Student: The target is an AA1-like domain-containing protein: MRLSLPILIAALGASASARPGSSLKERGTASIQAYTSWQLRLFNAAEPTCDPNTSNVNLSIYTRSGRYGRACETFSPADTNDGSVPKSLSFKTVEGDAKDFCMFSTSNCTAGTLIASITSGWEMCYPYNGFVAYSVVEHGDPCV

The starting antibody Fv, numbered sequentially along each chain, is: VH: EVKLLESGPGLVAPSESLSITCTISGFSLTSFHVSWIRQPPGKGLEWLGVILKKGKKFFNSLFKSRLSITRDNSKSQVFLEMDSLQTDDTAMYYCAKIDGHDLMDYWGQGTSVTVSS VL: EIVMTQSPKFMSTSIGDRVNITCKATQNVDDNLTWYQQKPGQSPQALIFLFNKRATGVPARFTGSGSGTDFTLTINNVKSEDLADYFCLQSMTELPTFGSGTKLEIK

Predicted structure:
């Protein structure tokens, strides 16, 4: 099971409905796909056009990803590739190594400032809620 | 104070197995991930694998049939085992702590392993 | 496997100079690029993480820049203690891979 494999750009659910577990193993193969446990994308388009399955993901104005998580990361529109305020976001994670996305109203990611979290393993298009910092934690771990 | 210290056999014969112990202090194995890296003499760094704070493991696929990583949380120890050694497995072996930014922020001093007939 | 290619392989410079070391990835790695310094006889030490953030205790004369596939470590005002090997690392994928390394000598 593993990962590579399958393909692993987006670990979405095409697999989520009809099949359990992924997929291709190998010996020390040099062909392991670039594959992350989580990916955050921000868009300057609102729903429904931010859906990566129906939208060109190359239009994201901010992309971050990682293997294990992300401690408190500050965010402002100046961090995007066009300087604009995002209108929407998507968060992807993988089955078997899922992460939660935590959004905060202040730059220090303290418990009283948590606005919302995304805890599902499926990519969804969400409106940008004005967060100024975020973290990525193991699925089921507290955001703070 | 965070510390990691590797302890290994030094000299190993070809075809035998390697066992290295990483003893940690200043953090809990249930709070941070620990990775293994090696460096052949005069060469660059090779990532070997990781054990996550919750116990899940990932291995460099070039080595995965030969590698095993385990730990004893109560003894603050992580173990690397490698089978079927050859002379090109001669290297300095390191363990490292991973922080919340995927950064190997603390490394051990390393232990030298020579594979020689 | 994502191959990380560093250049130059070897560089000789003078105290006070500005040095650029580059790292190129065969595929996009987003911001998941780390720079390590390894002084002679020592273990690697983190310099820059998430492509442009300095690790604890690293002087401001070390800076990181770039994006996606092309990354640069800049050392401003080189000092004698900067004699070391420098390695980049991508940590985006299941198989993190180090760059080939750059040896920096001080005249």
């Amino acid at each position: 099971m593993r990962l590579s494999l399958p393909i692993l750009i987006a670990a979405l659910g095409a697999s989520a409905s009809a099949r359990p577990g992924s997929s291709l193993k190998e010996r020390g193969t040099a062909s392991i796909q670039a594959y992350t446990s989580w990916q955050l994308r921000l868009f300057n388009a609102a729903e429904p056009t931010c859906d990566p399955n129906t939208s060109n993901v190359n239009l994201s104005i901010y992309t971050r990803s990682g293997r294990y998580g992300r401690a408190c990361e500050t965010f402002s529109p100046a961090d995007t590739n066009d300087g604009s305020v995002p209108k929407s976001l998507s968060f992807k994670t993988v089955e078997g190594d899922a992460k939660d996305f935590c959004m905060f109203s202040t730059s220090n990611c303290t418990a009283g400032t948590l606005i919302a979290s995304i805890t599902s393993g499926w990519e969804m298009c969400y409106p940008y809620n004005g967060f100024v910092a975020y973290s990525v934690v193991e699925h089921g771990d507290p955001c703070v | 104070e965070v510390k990691l210290l590797e302890s290994g056999p030094g000299l190993v014969a070809p075809s035998e197995s390697l066992s290295i112990t990483c003893t940690i202090s200043g953090f809990s194995l249930t709070s941070f991930h620990v990775s293994w890296i090696r460096q052949p003499p005069g060469k660059g760094l090779e990532w070997l694998g990781v054990i996550l704070k919750k116990g899940k493991k990932f291995f460099n696929s070039l080595f995965k049939s030969r590698l095993s990583i385990t730990r004893d949380n109560s003894k603050s120890q992580v173990f690397l085992e490698m089978d079927s050694l050859q002379t090109d497995d001669t290297a300095m072996y390191y363990c490292a702590k991973i922080d919340g930014h995927d950064l190997m922020d603390y490394w051990g001093q390393g232990t030298s392993v020579t594979v020689s007939s | 496997e994502i191959v990380m290619t560093q250049s130059p392989k070897f560089m000789s410079t003078s105290i006070g100079d500005r040095v650029n070391i580059t790292c190129k990835a065969t595929q996009n790695v987003d911001d998941n690029l780390t720079w390590y310094q390894q002084k002679p006889g020592q273990s690697p030490q983190a310099l820059i993480f998430l492509f442009n953030k300095r690790a604890t205790g690293v002087p401001a004369r070390f800076t990181g820049s770039g994006s996606g596939t092309d990354f640069t470590l800049t050392i401003n005002n080189v000092k004698s203690e900067d004699l070391a090997d420098y390695f980049c690392l991508q940590s985006m994928t299941e198989l993190p891979t180090f760059g080939s390394g750059t040896k920096l000598e001080i005249k």

Tutor: Every structure and outcome here reflects a computed prediction of the interface, not a laboratory measurement.

Student: Would a variant with VH V50H and VL S91M bind better or worse than the starting design?

Tutor: Worse, by prediction. VH Val50 rests against target Tyr68. Histidine keeps that contact and adds a hydrogen bond, while VL Met91 also reaches Tyr68, where serine only grazed target Arg67. Two larger side chains may crowd the tyrosine.

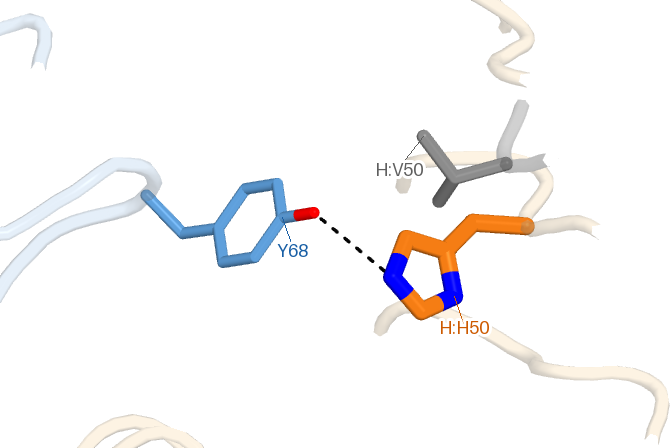
VH V50H beside target Tyr68, with the old side chain gray, the new one orange and the target blue. Only one of the repeated predictions is pictured each time, with dashes for its possible hydrogen bonds; a bond that most other predictions lack is treated as absent in the text.

Student: How do VH D102L and VL E94F alter the interaction?

Tutor: It is predicted to be greatly diminished. VH Asp102 hydrogen-bonds to the backbone of target Arg67 and Tyr68, which a leucine side chain cannot do, and VL Glu94 lies against target Tyr35. The variant has no reliable placement, so the cause stays uncertain.

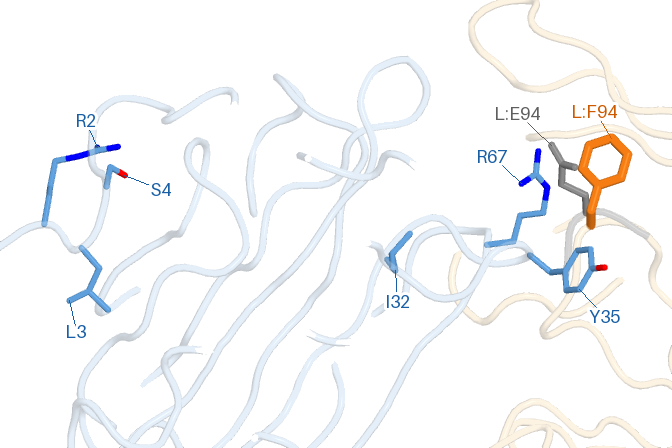
VL E94F with target residues including Ile32, Tyr35 and Arg67.

Student: What consequence do VL M92Y and P96E have for binding?

Tutor: Predicted binding becomes stronger, and this becomes the parent sequence. VL Tyr92 keeps methionine's contact with target Thr36 and adds Ala34. Where proline had no steady partner, VL Glu96 forms a salt bridge with target Arg67 and a hydrogen bond with Tyr68. The backbones of VL Thr93 and Glu94 also bond to Arg67. Either mutation could supply the gain.

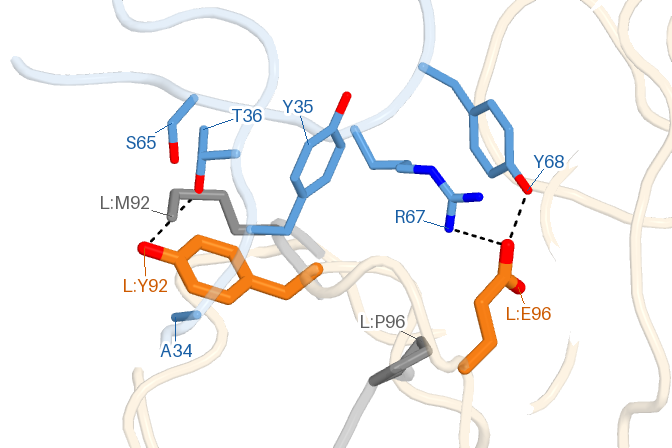
VL M92Y and P96E with target Ala34, Thr36, Arg67 and Tyr68.

Student: Would VH F58E with VL D30E bind better or worse than that parent?

Tutor: Neither; the prediction is about the same, so the parent stays. VH Glu58 trades phenylalanine's packing on target Tyr35 and Arg67 for a salt bridge to Arg67, but sits near negatively charged target Asp97. VL Glu30 keeps the bond to target Ser65 and adds one to its backbone. Two hydrogen bonds disappear elsewhere, so gains and losses may cancel.

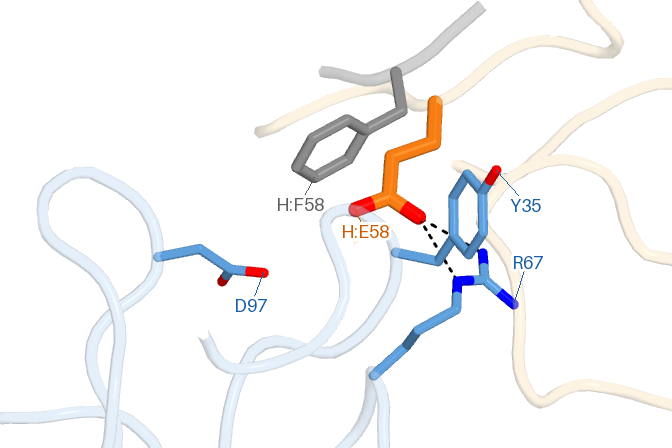
VH F58E with target Tyr35, Arg67 and Asp97.

Student: How does VH F58E alter the interaction when paired with VH D102R?

Tutor: The modelled interaction is greatly diminished. VH Glu58 behaves as before, which points to Arg102. It touches target Gly66 as well as the Tyr68 that aspartate contacted, but a long, positive side chain may suit this loop poorly, given target Arg67 and Arg70.

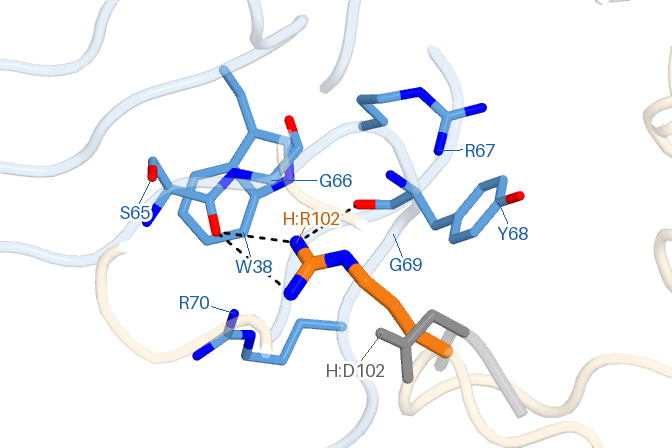
VH D102R with target Trp38 and Ser65 through Arg70.

Student: What do VL L50F and S91G do to binding?

Tutor: It is expected to weaken. VL Phe50 lies against target Arg70 as leucine did, and VL Gly91, like serine, hardly reaches the target. The contacts do not explain the loss.

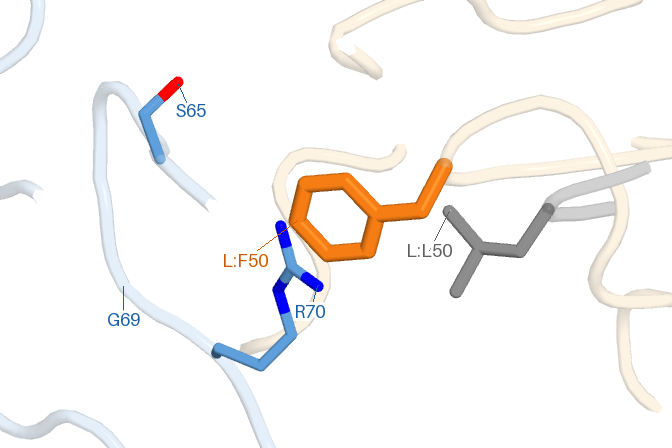
VL L50F with target Ser65, Gly69 and Arg70.

Student: Would VH D102Y with VL K53A bind better or worse?

Tutor: About the same in the prediction, and neither mutation is kept. VH Tyr102 extends its packing from target Tyr68 to Gly69 and Arg70, perhaps offsetting a shift that costs VH Gly100 its backbone bond to target Ala71. VL Ala53 gives up only a faint contact with target Glu73.

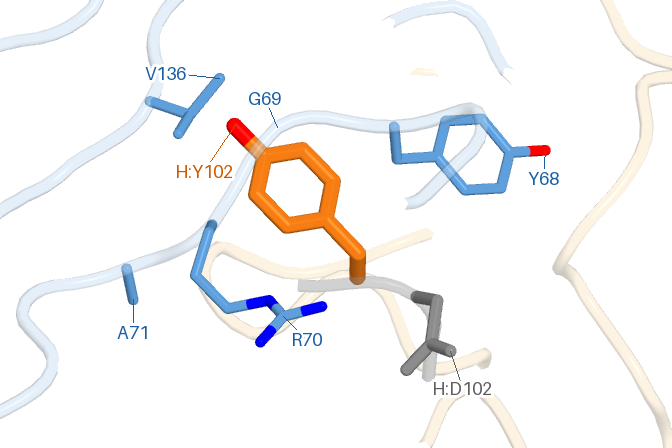
VH D102Y with target Tyr68 through Ala71, the old binder overlaid on the new pose.

Student: How do VH L52F and K56Y alter the interaction?

Tutor: It is predicted to be diminished. VH Phe52 retains target Tyr68 and adds Asp97, while VH Tyr56 preserves lysine's bond to the target Gly96 backbone and packs there too. The added contacts leave the decline unexplained, though losing a positive charge near Asp97 might matter.

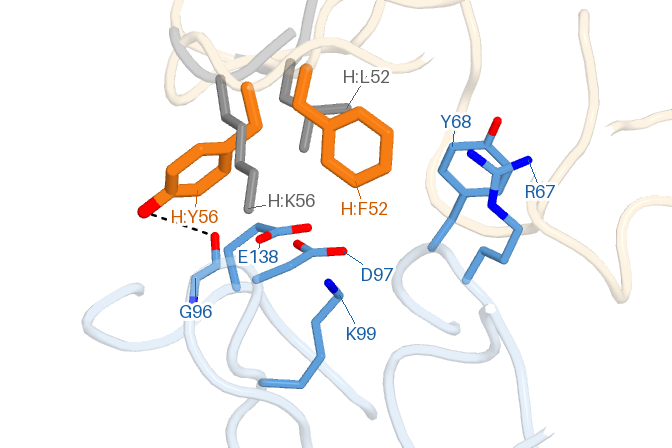
VH L52F and K56Y with target Tyr68, Gly96 and Asp97.

Student: What follows for binding from VH H101F and VL D31E?

Tutor: Computed binding becomes stronger, and both enter the parent sequence. VH Phe101 covers target Arg70 as well as the Ala71 that histidine touched. VL Glu31 forms a salt bridge with target Arg64, which the shorter aspartate only brushed in the parent. The pose shifts and VL Glu96 loses its salt bridge, but the new packing and reach plausibly outweigh that.

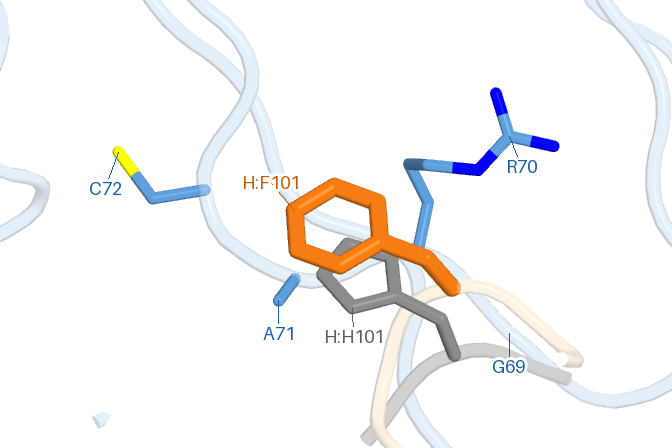
VH H101F with target Gly69 through Cys72.

Student: Would VH G100D with VL E96V bind better or worse than this parent?

Tutor: Far worse, by prediction. VH Asp100 keeps glycine's backbone bond to target Ala71 and adds packing. VL Val96 loses glutamate's hydrogen bond to target Tyr68 and most of its contact, and VH His33 loses a bond to target Glu138. The Tyr68 loss is a plausible cause, but the trial does not isolate it.

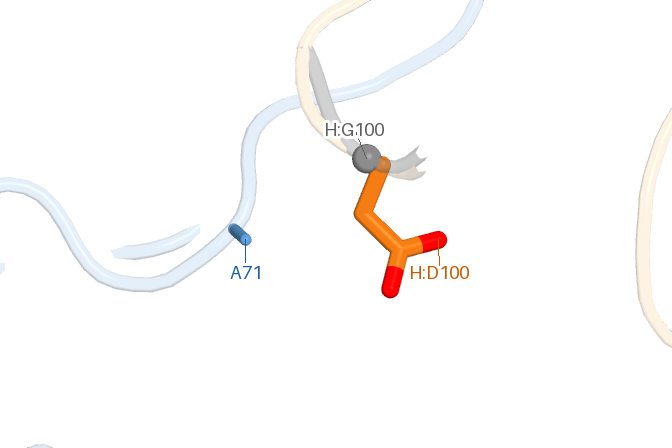
VH G100D beside target Ala71.

Student: How do VH K56W and G100E change the interaction?

Tutor: The predicted interaction is sharply diminished. VH Trp56 still touches target Gly96, and VH Glu100 touches target Ala71, but the hydrogen bonds to both backbones are gone. The pose shifts, and VL Glu31 switches from target Arg64 to Arg70. Packing apparently cannot replace those bonds.

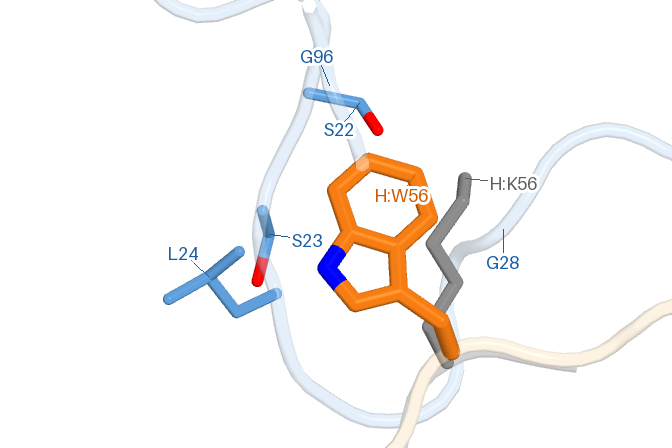
VH K56W with target Ser22 through Leu24, Gly28 and Gly96, the old binder overlaid on the new pose.

Student: What consequence do VH D102P and VL E31L have?

Tutor: Modelled binding becomes much weaker. In this parent, VH Asp102 bonds to the backbone of target Arg67, Tyr68 and Gly69, whereas proline merely touches Tyr68. VL Leu31 swaps the salt bridge with target Arg64 for packing on Arg70. Losing both polar anchors may explain the decline and the shifted pose.

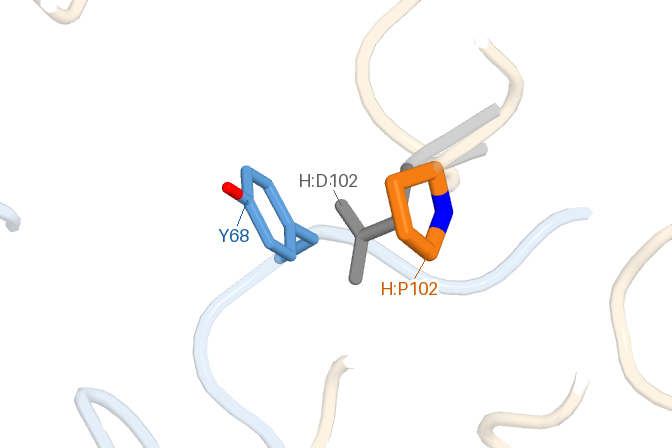
VH D102P beside target Tyr68, the old binder overlaid on the new pose.

Student: Would VL Y92F with T93S bind better or worse?

Tutor: Neither; predicted binding is about the same, and the parent stays. VL Phe92 loses tyrosine's hydrogen bonds to target Ala34 and Thr36 but still rests on Thr36, suggesting those bonds are dispensable. VL Ser93, like threonine, only skims the target.

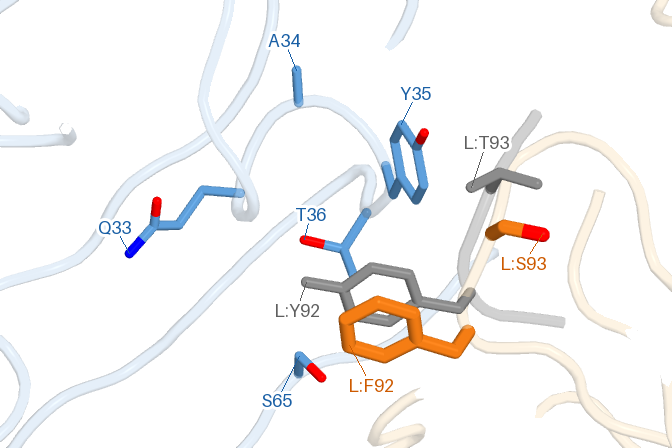
VL Y92F and T93S with target Gln33 through Thr36 and Ser65.

Student: How do VH G100Y and VL E96R alter the interaction?

Tutor: It is expected to be greatly diminished. The parent bonds to target Ala71 through VH Gly100 and to target Tyr68 through VL Glu96. Added bulk or the reversed charge could disrupt these, but the variant's placement is too uncertain to tell.

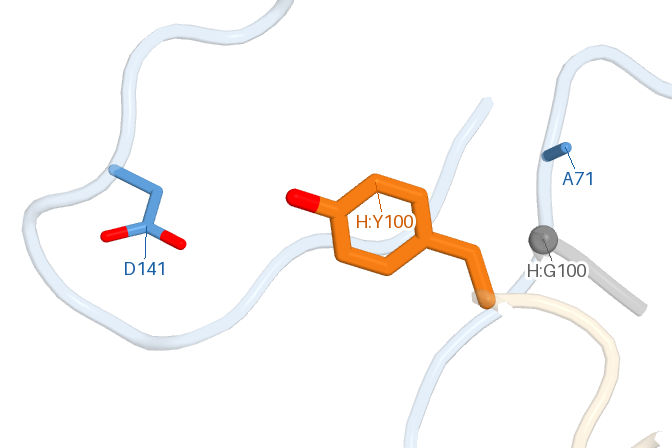
VH G100Y with target Ala71 and Asp141.

Student: What do VH F101Q and D102N mean for binding?

Tutor: It is predicted to weaken. VH Gln101 keeps the packing on target Arg70 and Ala71 and adds a bond to the Ala71 backbone. VH Asn102, however, loses aspartate's bonds to the target backbone, and the shifted pose takes VH Val50 and Leu52 off target Tyr68. A neutral amide may hold this loop less well than a carboxylate.

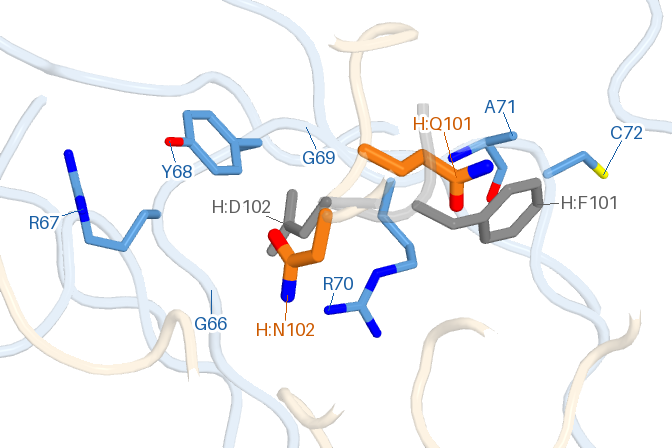
VH F101Q and D102N with target Gly66 through Cys72.

Student: Would VH F101Y with VL E94N bind better or worse?

Tutor: Better, by prediction, and both are kept. VH Tyr101 retains the ring's packing and bonds to the target Cys72 backbone, presumably through its hydroxyl. VL Asn94 bonds to the target Tyr35 backbone and packs against Tyr35 and Arg67, where glutamate only grazed Arg67. The pose also shifts, pairing VH Lys57 with target Glu26, so the credit cannot be divided.

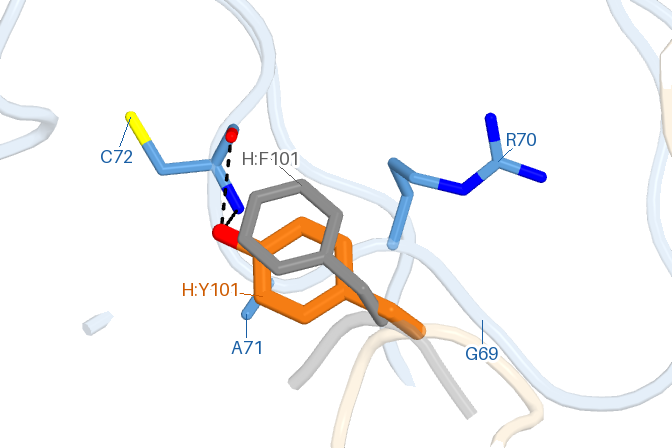
VH F101Y with target Gly69 through Cys72.

Student: Which design comes out best overall?

Tutor: That one, predicted to bind far better than the start, with a confidently modelled interface. It carries VH H101Y and VL D31E, M92Y, E94N and P96E: VH: EVKLLESGPGLVAPSESLSITCTISGFSLTSFHVSWIRQPPGKGLEWLGVILKKGKKFFNSLFKSRLSITRDNSKSQVFLEMDSLQTDDTAMYYCAKIDGYDLMDYWGQGTSVTVSS VL: EIVMTQSPKFMSTSIGDRVNITCKATQNVDENLTWYQQKPGQSPQALIFLFNKRATGVPARFTGSGSGTDFTLTINNVKSEDLADYFCLQSYTNLETFGSGTKLEIK

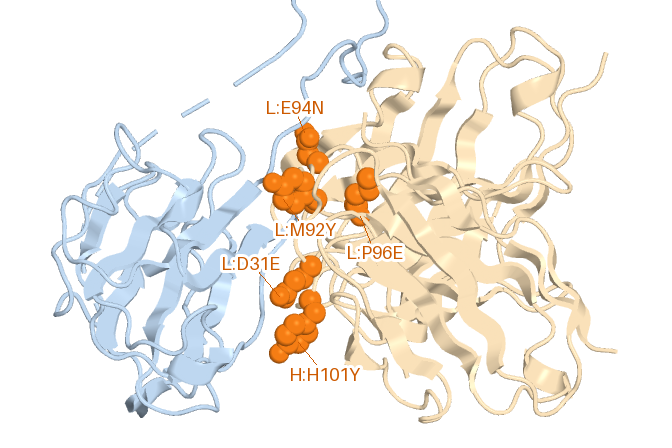
The final complex, with the target pale blue, the binder pale orange and side chains that differ from the start as orange spheres.

Student: What does this target want from a binder?

Tutor: The predictions favor a grip on target Arg64 through Cys72, centered on Tyr68. That ring is surrounded by VH His33 and the aliphatic VH Val50, Leu52 and Ile98, with VL Glu96 as a hydrogen-bond partner. Along the target backbone, they favor glycine at VH 100, an aromatic ring at VH 101 and aspartate at VH 102, although tyrosine there is tolerated in one pairing.

Around this core, they favor VL Glu31 reaching target Arg64, an aromatic residue at VL 92 against target Thr36, and VL Asn94 at target Tyr35. VH Lys53 and Lys54 pair with target Asp141, and VH Lys56 bonds to the target Gly96 backbone.

Because the mutations come in pairs, the cautions are tentative: avoid enlarging VH 50, 52 or 100, putting a ring at VH 56, removing the acid at VL 96, or placing leucine, proline, arginine or asparagine at VH 102. Extra contacts alone do not ensure stronger predicted binding.